# Mutating an antibody against a Pyrobaculum DUF47 protein

An arginine flanked by acidic side chains marks the largely helical site on this target, a DUF47 family protein from Pyrobaculum. The binder is an antibody Fv. All structures and changes in binding described here are computed, not measured.

Target sequence: MDVVTTLRYRFVRYCVNKAYAEMDLQGVPAEVVNVFDDVVNQIRDLERYFTSLESAVRVVRVDLPEKLKILRERDQALAKVFVKKMVEHCLELDEVANSKISEYLKELLSSF

Starting antibody: VH: EVTLKESGPALVKPTQTLTLTCTFSGFSSSIYVRGDGWIRQPPGKALEWLANINRYDEKYYNPSLKNRLTISKDTSKNQVVLTMTNMDPVDTATYYCARIDPQGRMVWGQGTMVTVSS VL: DIQMTQSPSSLSASVGDRVTITCLASEDIFALLAWYQQKPGKAPKLLIYAASNLLSGVPSRFSGSGSGTDYTLTISSLQPEDFATYYCQQNDDYSWTFGGGTKVEIK

Antibody residues are labelled heavy or light and numbered sequentially along each chain. Each variant is made from, and compared with, the best so far, called the working design.

## Variant 1

True or false: compared with the starting antibody, heavy Arg34→Gln changes binding very little.

Prediction: False; binding improves. This CDR-H1 arginine sits against target Arg44, positive beside positive. Neutral glutamine only grazes target Asn17 and Arg44. Relief of repulsion probably outweighs the packing lost elsewhere, and the mutation is kept.

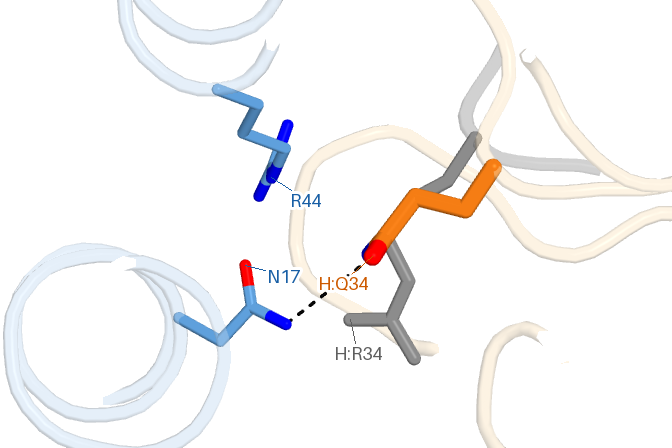
Heavy Arg34→Gln near target Asn17 and Arg44, with the old side chain gray, the new one orange and target residues blue. These views use one predicted model apiece and draw its polar contacts as dashes; the description keeps to bonds found in a majority of the models.

## Variant 2

Heavy Pro102→Ile: good idea or bad idea for binding?

Prediction: Bad idea; binding drops sharply. The CDR-H3 proline rests against target Asp37, and its backbone hydrogen-bonds to target Arg44. With isoleucine, no reliable complex emerges, perhaps because the branched side chain does not fit. Proline stays.

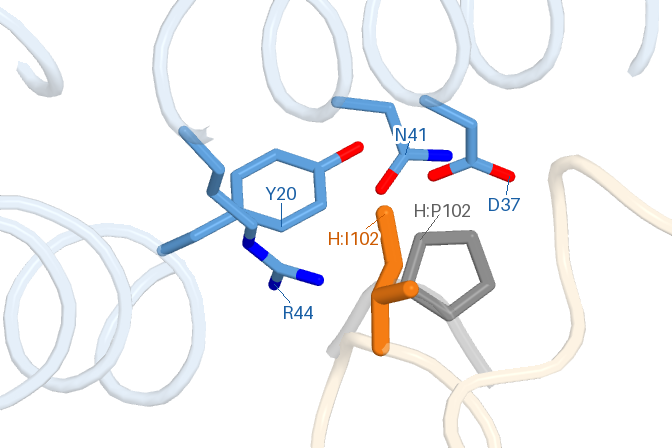
Heavy Pro102→Ile with target Tyr20, Asp37, Asn41 and Arg44.

## Variant 3

After heavy Arg55→Tyr and light Phe30→Tyr, does the antibody bind more or less avidly?

Prediction: Less avidly, it seems. Heavy position 55, in CDR-H2, loses its salt bridge to target Asp45. Light position 30, in CDR-L1, trades packing against target Arg10 and Arg13 for a hydrogen bond to Arg10 and contact with Tyr14. Light-chain contacts with target Ala21 and Gln26 also disappear. Neither mutation is kept.

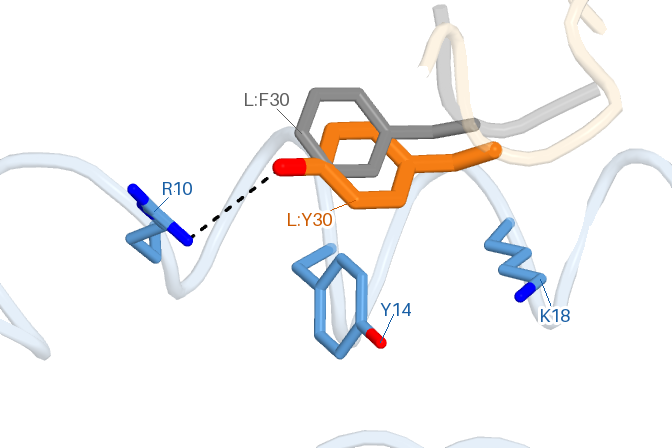
Light Phe30→Tyr with target Arg10, Tyr14 and Lys18, the old antibody overlaid on the new pose.

## Variant 4

Would you call heavy Ile31→Thr with light Leu32→Gln a gain or a loss for binding?

Prediction: Seemingly a gain. Heavy position 31, in CDR-H1, makes no lasting contact before or after, and light position 32, in CDR-L1, lies against target Arg13 either way. Both become more polar, but the contacts do not explain the gain. The pair joins the working design.

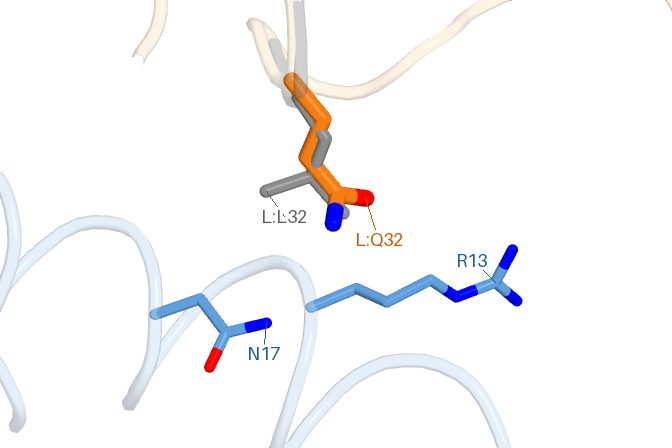
Light Leu32→Gln with target Arg13 and Asn17.

## Variant 5

Which direction does binding move with light Phe30→Tyr alone?

Prediction: Nowhere; it stays about flat. The ring still meets target Arg10 and Arg13, and added contact with Tyr14 brings no clear benefit, so phenylalanine stays. This points to the loss of heavy Arg55 as the trouble in variant 3, although the working design has since changed.

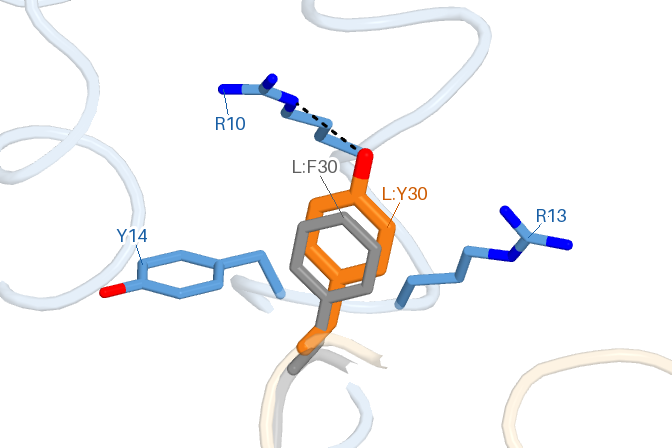
Light Phe30→Tyr with target Arg10, Arg13 and Tyr14.

## Variant 6

Which tag fits heavy Pro102→Ile on the current working design: better, worse or tie?

Prediction: Worse, by far. Proline's contacts with target Asp37 and Arg44 again give way to an uncertain complex. The mutations from variant 4 do not rescue isoleucine, and it is dropped.

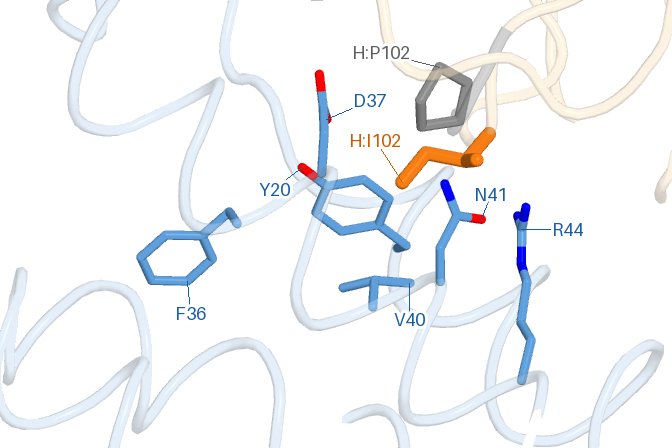
Heavy Pro102→Ile amid target Tyr20, Phe36, Asp37, Val40, Asn41 and Arg44.

## Variant 7

True or false: heavy Pro102→Lys with light Phe30→Trp changes binding very little.

Prediction: False; binding deteriorates greatly. The old side chains touch target Asp37 and the Arg10/Arg13 pair, respectively, whereas the variant cannot be placed with confidence. The isoleucine results cast suspicion on heavy Lys102, but tryptophan may contribute. Both are discarded.

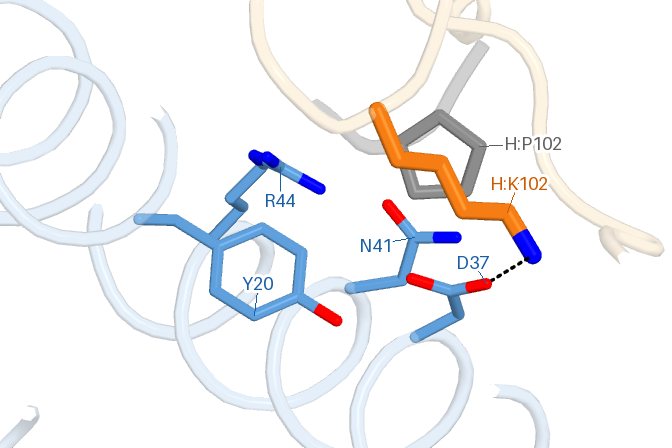
Heavy Pro102→Lys with target Tyr20, Asp37, Asn41 and Arg44.

## Variant 8

Light Asn53→Ile: good idea or bad idea?

Prediction: Good idea; affinity rises. The CDR-L2 asparagine leans on target Glu22, while isoleucine covers Ala21 as well. A nonpolar side chain plausibly suits alanine's methyl group and the carbon stem of glutamate. The mutation is carried forward.

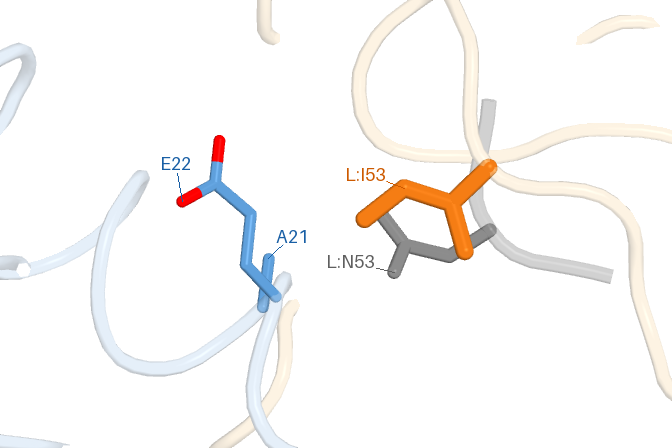
Light Asn53→Ile with target Ala21 and Glu22.

## Variant 9

After heavy Tyr32→Asn, does the antibody bind more or less avidly?

Prediction: Apparently neither; binding looks unchanged. Packing at this CDR-H1 position shifts from target Asp38 and Asn41 to Asp37 and Asp38, while heavy Arg55 and Tyr56 gain polar contacts with target Glu47. The ring seems replaceable, but the working design stands.

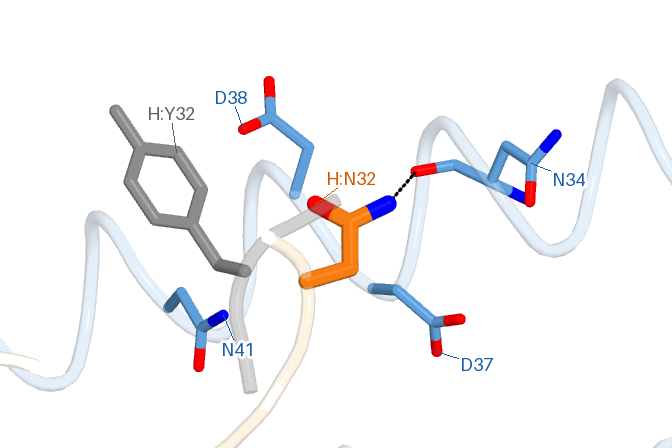
Heavy Tyr32→Asn with target Asn34, Asp37, Asp38 and Asn41.

## Variant 10

In your view, is heavy Pro102→Gly a gain or a loss for binding?

Prediction: Seemingly a loss. Glycine preserves the backbone hydrogen bond to target Arg44 but gives up proline's packing, now against target Tyr20 and Asp37. It may also loosen the loop. The variant is set aside.

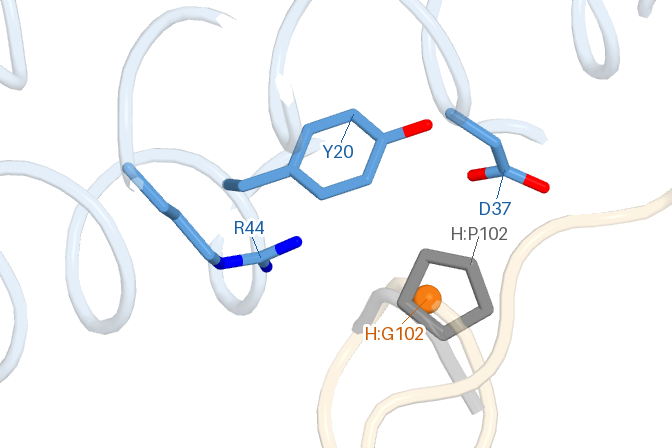
Heavy Pro102→Gly with target Tyr20, Asp37 and Arg44.

## Variant 11

Which way does binding move with heavy Ser30→Thr and heavy Pro102→Gly?

Prediction: Downward. Glycine sheds the same packing, and threonine loses serine's faint CDR-H1 contact with target Asp38. New links from heavy Ser28 to target Asn34 and from heavy Arg55 to target Glu47 apparently fail to compensate. The pair is not adopted.

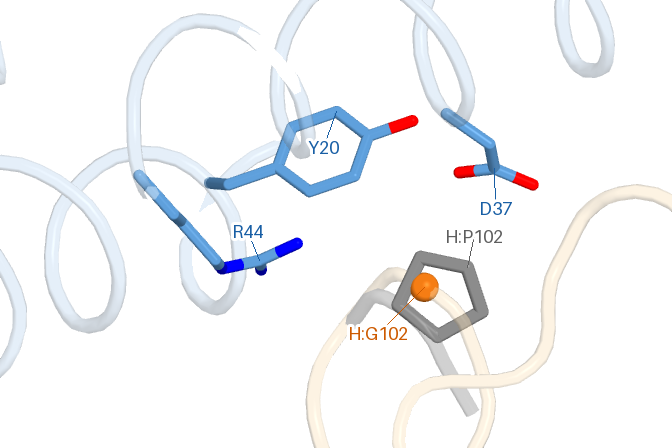
Heavy Pro102→Gly beside target Tyr20, Asp37 and Arg44.

## Variant 12

How would you tag light Tyr94→Ile: better, worse or tie?

Prediction: Tie. The CDR-L3 tyrosine lies against target Arg13 and hydrogen-bonds to it, while isoleucine makes no persistent contact. Those interactions seem to add little, though tyrosine stays.

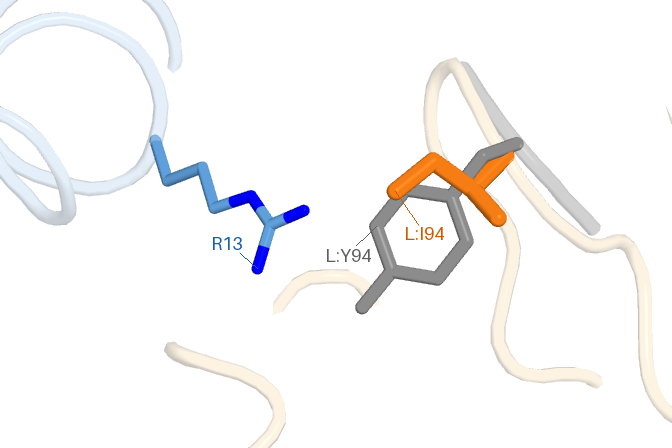
Light Tyr94→Ile with target Arg13.

## Variant 13

True or false: heavy Tyr56→Asp changes binding very little.

Prediction: True. This CDR-H2 position loses a hydrogen bond to target Asp45 and packing against Arg48, and aspartate finds no steady partner. These contacts also look dispensable. The working design is unchanged.

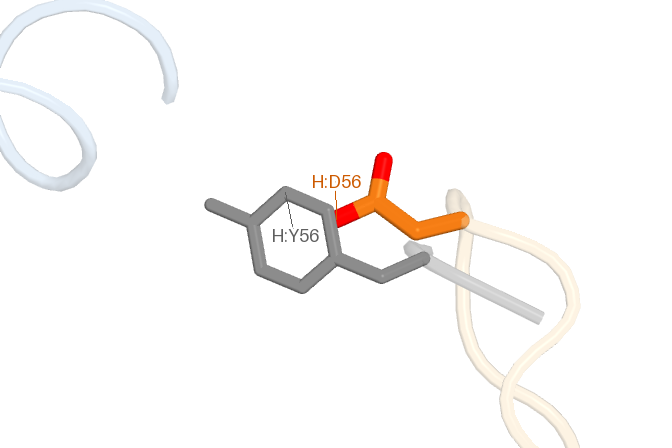
Heavy Tyr56→Asp, the old antibody overlaid on the new pose, with no target residue near enough to draw.

## Variant 14

Heavy Tyr56→Lys plus heavy Pro102→Tyr: good idea or bad?

Prediction: Bad idea; binding falls steeply. The old residues reach target Tyr20, Asp37, Arg44, Asp45 and Arg48, but the variant yields no trustworthy arrangement. Since heavy position 56 tolerates aspartate, bulk at heavy 102 is the likelier cause. Neither mutation is kept.

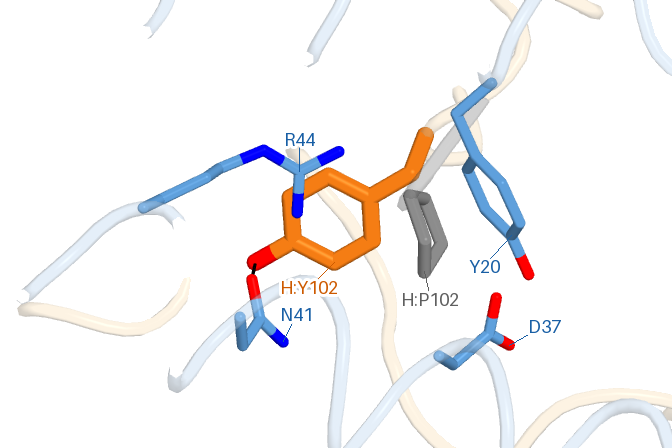
Heavy Pro102→Tyr with target Tyr20, Asp37, Asn41 and Arg44.

## Variant 15

After heavy Tyr32→Arg and heavy Pro102→Gly, is the target bound more or less avidly?

Prediction: More avidly, it seems. Where tyrosine only packs, arginine forms a salt bridge with target Asp38 and lies along Asn34 and Asp37. Heavy Thr31 gains a hydrogen bond to target Asp38, and the backbones of heavy Thr31 and Val33 bond to target Asn41. Glycine retains just the bond to target Arg44.

Because glycine alone is a predicted loss on the same working design, arginine probably drives the gain by matching the acidic patch. Whether glycine helps it settle there is unknown. Both mutations are kept.

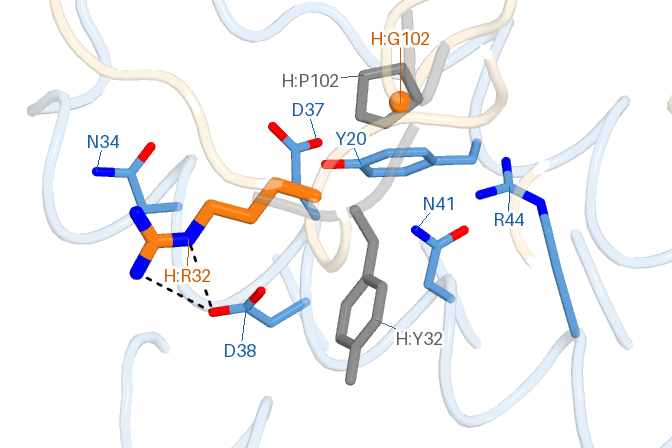
Heavy Tyr32→Arg and Pro102→Gly with target Tyr20, Asn34, Asp37, Asp38, Asn41 and Arg44.

## Variant 16

Would you judge heavy Phe27→His with light Phe30→Gln a gain or a loss?

Prediction: Seemingly a loss. Histidine gives up a glancing CDR-H1 contact with target Asn34, and glutamine keeps target Arg13 but loses Arg10. Light Gln32 gains a hydrogen bond to target Arg13, yet heavy Arg32's salt bridge and heavy Thr31's hydrogen bonds vanish. Either mutation could be responsible, and both are dropped.

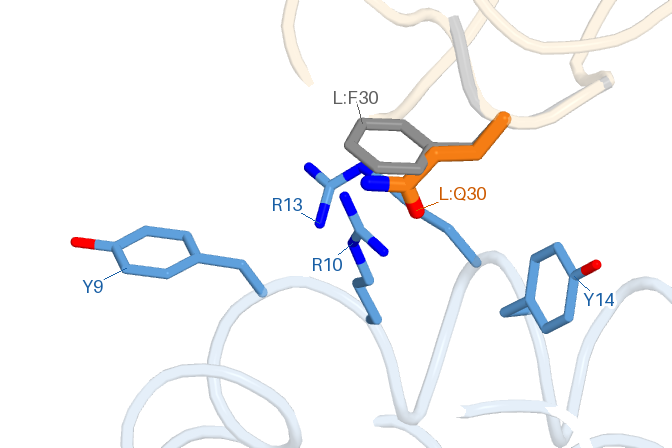
Light Phe30→Gln with target Tyr9, Arg10, Arg13 and Tyr14.

## What does this target want from a binder?

The best design is variant 15, predicted to bind far better than the start, with a confidently modelled interface. It carries heavy Ile31→Thr, Tyr32→Arg, Arg34→Gln and Pro102→Gly, plus light Leu32→Gln and Asn53→Ile.

Final antibody: VH: EVTLKESGPALVKPTQTLTLTCTFSGFSSSTRVQGDGWIRQPPGKALEWLANINRYDEKYYNPSLKNRLTISKDTSKNQVVLTMTNMDPVDTATYYCARIDGQGRMVWGQGTMVTVSS VL: DIQMTQSPSSLSASVGDRVTITCLASEDIFAQLAWYQQKPGKAPKLLIYAASILLSGVPSRFSGSGSGTDYTLTISSLQPEDFATYYCQQNDDYSWTFGGGTKVEIK

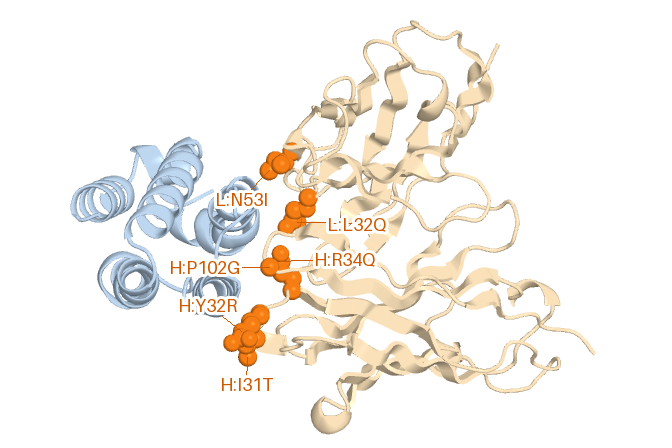
The final complex, with the target pale blue, the antibody pale orange and mutated side chains as orange spheres.

The predictions favor matching charge locally: arginine at heavy 32 for target Asp38, probably arginine at heavy 55 for target Asp45 and Glu47, and neutral glutamine at heavy 34 beside target Arg44. They also favor nonpolar isoleucine at light 53 and, as a pair, polar residues at heavy 31 and light 32. Phenylalanine or tyrosine serves at light 30, while the tyrosines at heavy 56 and light 94 each appear replaceable.

Heavy 102, whose backbone bonds to target Arg44, fares best when compact: proline, or glycine when accompanied by heavy Arg32. The predictions argue against larger side chains there, and against placing arginine at heavy 34 beside the target's own positive charge.